Nanobody variants against a nitroreductase family protein

The binder, a nanobody, covers a surface made mostly of loops on a nitroreductase family protein. One loop presents small and polar residues, while a longer neighbour mixes leucines and aromatic rings with charged side chains. All structures and binding effects described here are computed, and none has been measured.

Target sequence: MQRDQEPPCGIHPLLAERFSPYAFDPSTVLDDHSLGLLLEAARWAPSAGNSQPWGFFTSRPGEPDHERVVRHLAPSSARWATDAALLVVTLARRHVGDTRLLYSEFADYDLGQAIAHMTVQAQAMGLAAHQFRAFDMEGLTKELGPNPGWVIISMIALGKAAEEPPERRDRRSVADLLSAPWSPSE

Starting binder: QVQLAESGGGLVQAGGSLRLSCAASGRGFSINAMGWFRQAPGKERDFVAGISWLSGETYYADSVKGRFTITRDNYKNTLYLQMDSLKPEDTAVYYCKGVFAIRGRPGLEEVWGQGTLVTVSS

Numbering runs sequentially along each chain and follows no antibody scheme. Every change is made to the binder, and each variant is compared with the current lead, initially the starting design.

1. N32S shortens a CDR1 asparagine that grazes target Ala48, Gly49, Ser51, Tyr103 and Ser104. The result is a predicted gain, and the change is kept. Ser32 hydrogen-bonds to the backbone of target Tyr103, while the backbones of binder Leu54 and Arg105 gain bonds to target Glu105 and Asn50, respectively. The smaller residue may let the loops settle together.

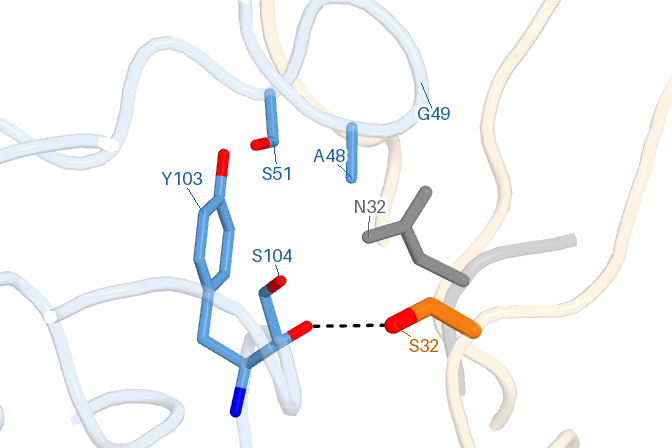
N32S beside target Ala48, Gly49, Ser51, Tyr103 and Ser104, with the old side chain gray, the new one orange and target residues blue. Here and below, any dashes link polar atoms that lie close in one sampled model; the text follows the consensus of the predictions, so the two can differ.

2. A33S and E110Y replace a CDR1 alanine resting on target Leu101 and a CDR3 glutamate that salt-bridges target Arg93 and touches Val96. The pair scores above the current lead and replaces it. Ser33 hydrogen-bonds to the backbone of target Leu102, and Tyr110 lies against target Val96 and Tyr103. Together these apparently outweigh losing the salt bridge and a bond from binder Ser55's backbone to target Glu105.

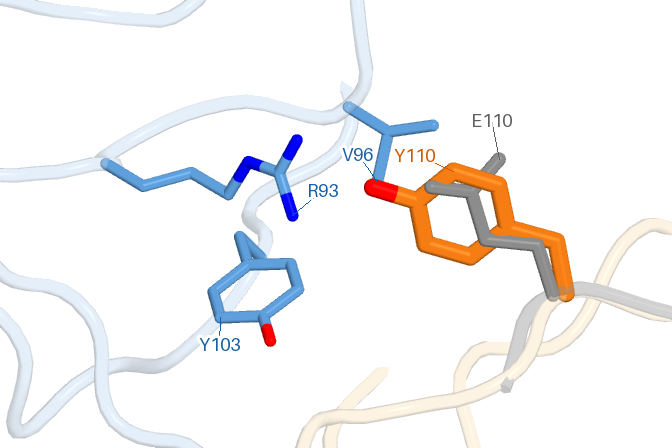
E110Y with target Arg93, Val96 and Tyr103.

3. S33A, P106Q and L108P come together. Ser33 bonds to target Leu102, and Pro106 brushes target Asn50 and Gln52. Leu108 sits against target Ser51 and Tyr103, bonding to the latter through its own backbone. The predicted loss is large, and no reliable complex emerges. Proline lacks a backbone NH, making L108P a plausible but unisolated cause.

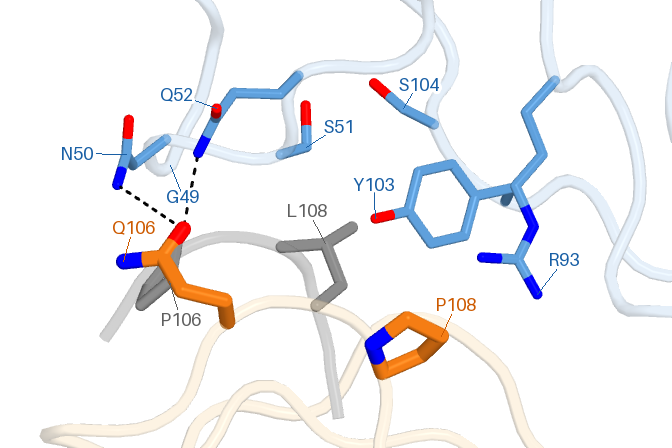
L108P and P106Q near target Asn50, Ser51, Gln52 and Tyr103.

4. G35S adds a side chain to a CDR1 glycine in faint contact with target Leu101. This variant scores far below the current lead. Its placement on the target is uncertain, but the drop from this change alone suggests there is little room here.

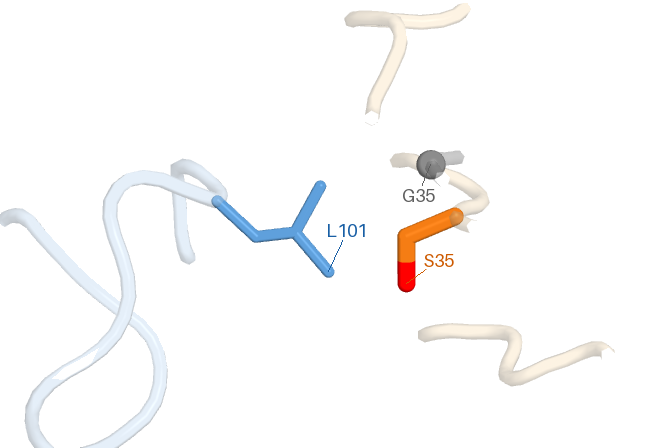
G35S beside target Leu101.

5. G107S alters a CDR3 glycine whose backbone hydrogen-bonds to that of target Asn50. The modelled interaction gets weaker. Ser107 loses that bond and only skims target Asn50, Ser51 and Tyr103, although binder Pro106 gains a backbone bond to target Gln52. Glycine probably permits a loop shape that serine adopts less readily.

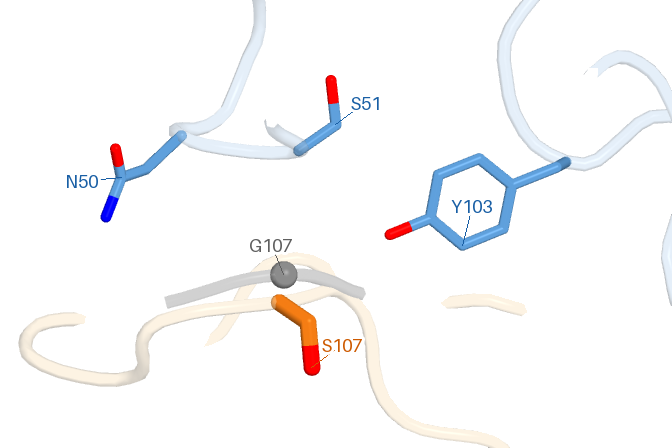
G107S with target Asn50, Ser51 and Tyr103.

6. E57S removes a CDR2 charge that has no lasting contact with the target. The prediction is essentially level, and the current lead stays. Ser57 also makes no steady contact, which likely explains the indifference.

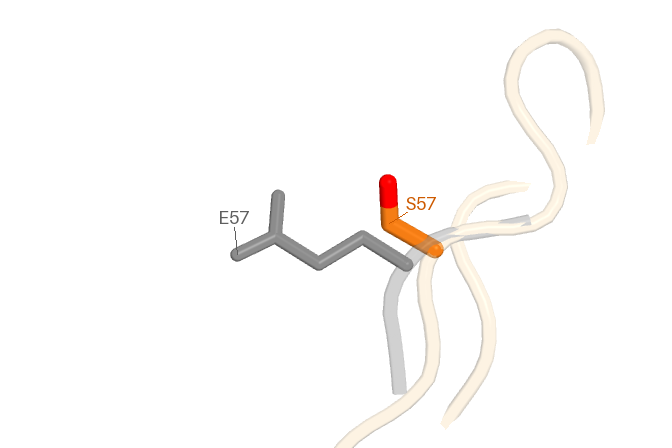
E57S, with no target residue near enough to draw.

7. S52N, L108Y and Y110R span CDR2 and CDR3. Ser52 grazes target Leu102 and Glu105, Leu108 contacts target Ser51 and Tyr103, and Tyr110 covers target Val96 and Tyr103. The variant underperforms badly in silico. Asn52 packs more closely and Tyr108 reaches further, to target Ala48, Gly49 and Ser104. However, Arg110 leaves target Tyr103 and sits near Arg93, and binder Tyr59 loses its packing against target Leu102. Repulsion between the arginines may help override the added contacts.

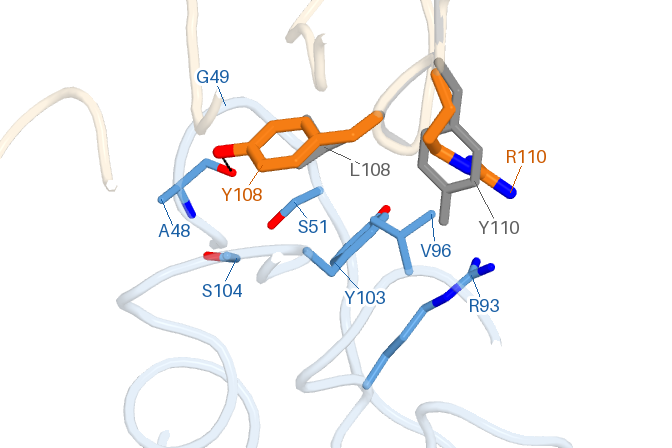
L108Y and Y110R near target Ala48, Ser51, Arg93, Val96 and Tyr103.

8. S52L, L54I and K97R are combined. Ser52 lightly touches target Leu102 and Glu105, Leu54 meets target Phe106 and bonds through its backbone to Glu105, and Lys97 rests on target Leu101. The variant comes out ahead in the prediction and becomes the current lead. Leu52 packs against target Leu102 and Glu105, and Arg97 keeps the lysine's contact. Ile54 only brushes target Glu105, to which binder Ser55 loses its hydrogen bond. Leu52's added nonpolar surface could explain the gain, though no variant isolates it.

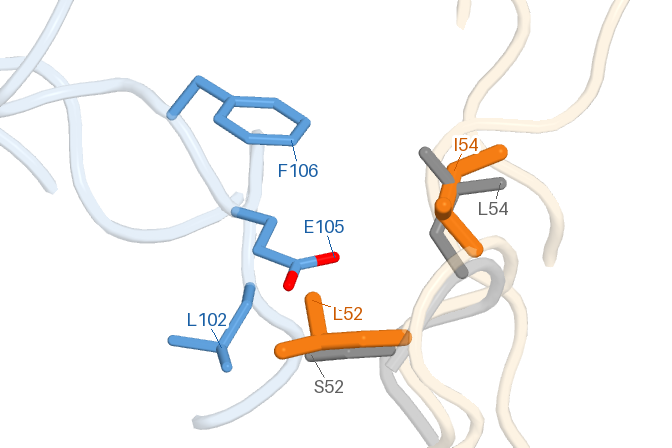
S52L and L54I with target Leu102, Glu105 and Phe106.

9. Y59E replaces a CDR2 tyrosine that lies across target Leu101 and Leu102 and hydrogen-bonds to the latter's backbone. A predicted loss follows. Glu59 instead forms a salt bridge with target Arg100, and binder Phe47 picks up target Leu101. The charge pair seems a poor trade for a side chain that both covers leucines and bonds to backbone.

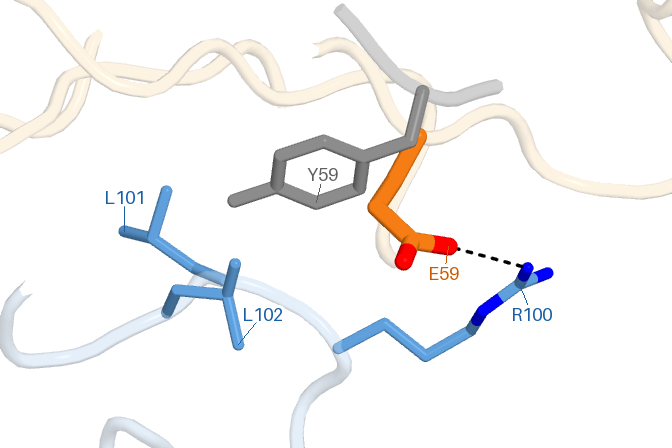
Y59E with target Arg100, Leu101 and Leu102.

10. L52E and V99L change the leucine against target Leu102 and Glu105 and a CDR3 valine against target Leu101 and Tyr103. The pair falls far behind in the prediction, with no dependable binding arrangement. Glu52 might repel target Glu105, or Leu99 might crowd its neighbours.

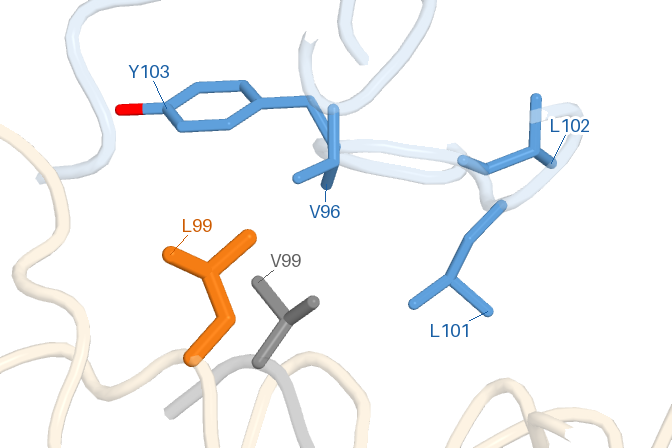
V99L among target Val96, Leu101, Leu102 and Tyr103.

11. S55Y and L108W enlarge a CDR2 serine that skims target Glu105 and the leucine against target Ser51 and Tyr103. The variant scores far below the current lead and cannot be placed with confidence. Excess bulk at either site is a possible cause.

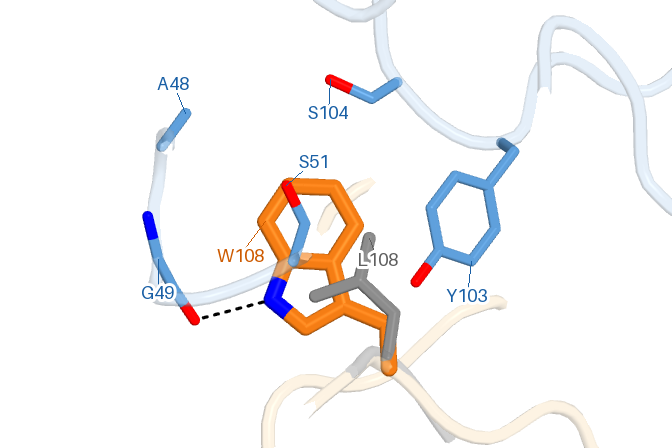
L108W near target Ala48, Gly49, Ser51, Tyr103 and Ser104.

12. M34Y and G107L alter a CDR1 methionine grazing target Leu101 and the glycine bonded to target Asn50. The modelled interaction gets much weaker. Tyr34 remains marginal and Leu107 has no steady contact. Binder Val99 loses its packing and Leu108 its backbone bond, despite new contacts at binder Phe47 and Ile54. CDR3 appears displaced, consistent with G107S, although M34Y may contribute.

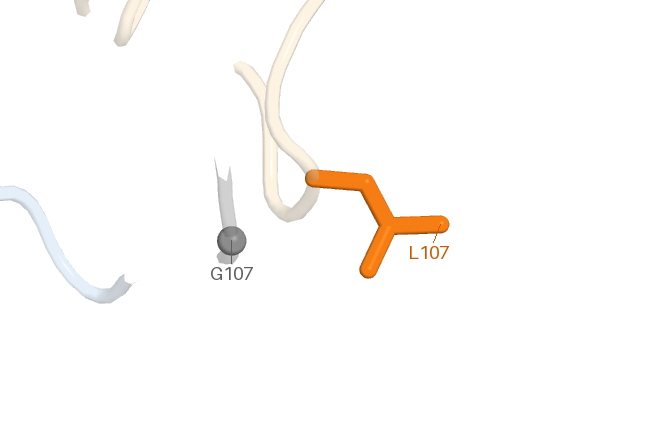
G107L, with the old binder laid onto the new pose and no target residue near enough to draw.

13. S32D and Y59S replace side chains that bond to the target backbone at Tyr103 and Leu102, respectively; Tyr59 also covers target Leu101 and Leu102. The predicted loss is large, leaving no trustworthy structure to inspect. Removing the ring probably hurts, as with Y59E, while the aspartate's share is unknown.

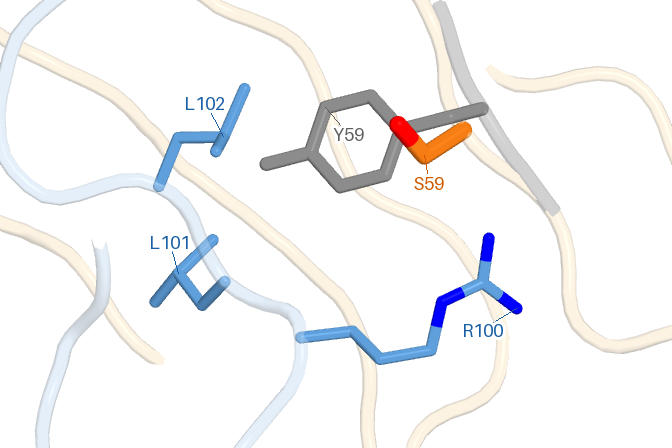
Y59S laid onto the earlier design's pose, beside target Arg100, Leu101 and Leu102.

14. Y110M replaces a tyrosine that packs against target Val96 and Tyr103 and, in the current lead, hydrogen-bonds to Arg93. The two designs score about the same, so tyrosine stays. Met110 preserves the packing without the bond, suggesting that nonpolar contact matters most here.

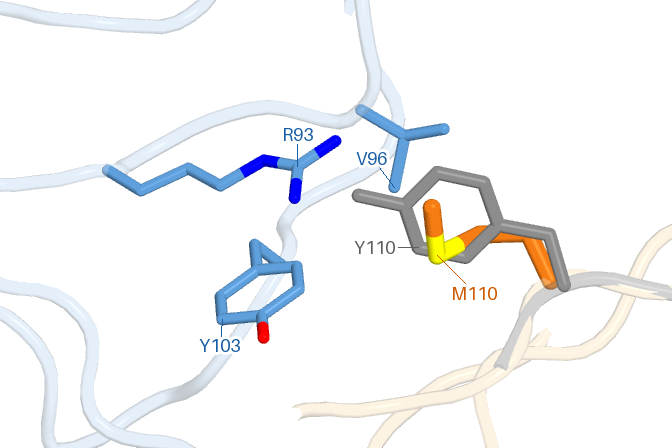
Y110M with target Arg93, Val96 and Tyr103.

15. S32L, R105K and L108I change the serine bonded to target Tyr103, a CDR3 arginine brushing target Asn50, and the leucine against target Ser51 and Tyr103. In silico, the variant underperforms by a wide margin. Leu32 makes only glancing contacts and Lys105 none that last. Ile108 still packs but loses its backbone bond, as binder Gly107 loses its own. Binder Val99 leaves target Leu101, while Ile54 gains target Phe106. Isoleucine's branching near the backbone may distort CDR3, but the other changes could share the blame.

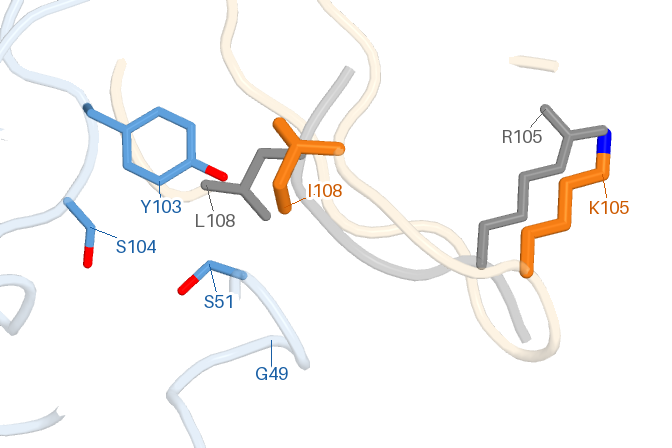
L108I and R105K with target Gly49, Ser51, Tyr103 and Ser104.

16. Y59T, V99I and L108E replace residues that together cover target Leu101, Leu102, Tyr103 and Ser51. The variant comes out far behind in the prediction, and its position on the target is unresolved. Losing the ring and putting charge at a packing site are both plausible reasons.

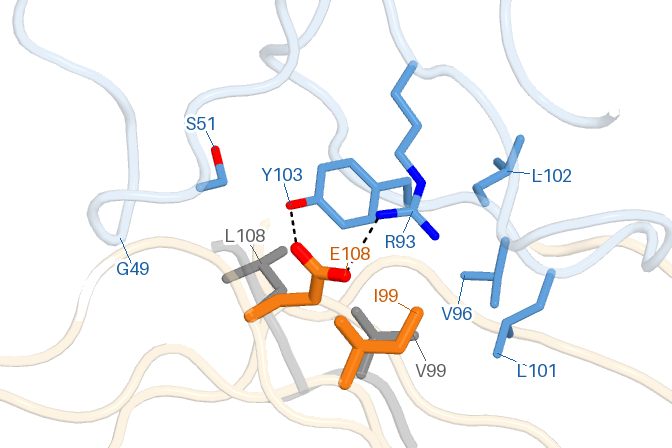
L108E and V99I near target Ser51, Val96, Leu101, Leu102 and Tyr103.

17. S32F puts a ring in place of the serine bonded to the backbone of target Tyr103. The prediction is roughly unchanged, and serine stays. Phe32 packs against target Ala48, Gly49, Ser104 and Phe106. Binder Ile54 and Ser55 gain bonds to target Glu105, and Ile54 also meets target Phe106. These contacts seem to offset the lost serine bond.

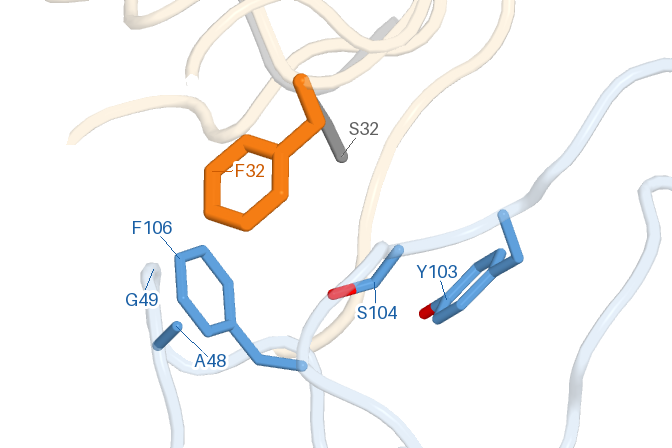
S32F with target Ala48, Gly49, Tyr103, Ser104 and Phe106.

The best design overall is variant 8, carrying N32S, A33S, S52L, L54I, K97R and E110Y. It scores far above the start, and its interface is predicted with confidence.

Final binder: QVQLAESGGGLVQAGGSLRLSCAASGRGFSISSMGWFRQAPGKERDFVAGILWISGETYYADSVKGRFTITRDNYKNTLYLQMDSLKPEDTAVYYCRGVFAIRGRPGLEYVWGQGTLVTVSS

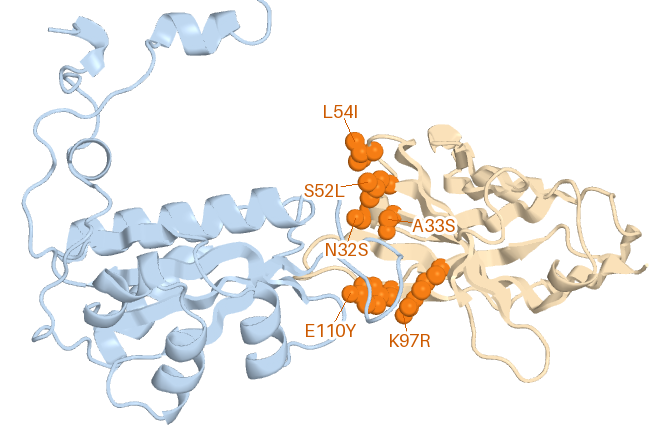
The final complex, with the target pale blue, the binder pale orange and side chains that differ from the start as orange spheres.

The predictions favor a binder that covers target Leu101, Leu102 and Tyr103 with nonpolar surface. Binder Phe37, Leu52, Tyr59, Val99, Leu108 and Tyr110 supply it, helped by Arg97, while framework Phe47 and Tyr60 hold target Arg100. Position 59 fares best with tyrosine among the residues tried, whereas position 110 accepts tyrosine or methionine. Hydrogen bonds complete the fit: binder Ser32, Ser33 and Tyr59 reach the target backbone, and the backbones of binder Gly107 and Leu108 engage target Asn50 and Tyr103. Position 32 can trade its bond for aromatic packing.

The predictions also favor keeping glycine at binder positions 35 and 107, and avoiding a swap of Tyr59's packing for a salt bridge. More tentatively, since the evidence comes from combined changes, they favor keeping Val99 and Leu108 and avoiding like charges beside target Arg93 and Glu105.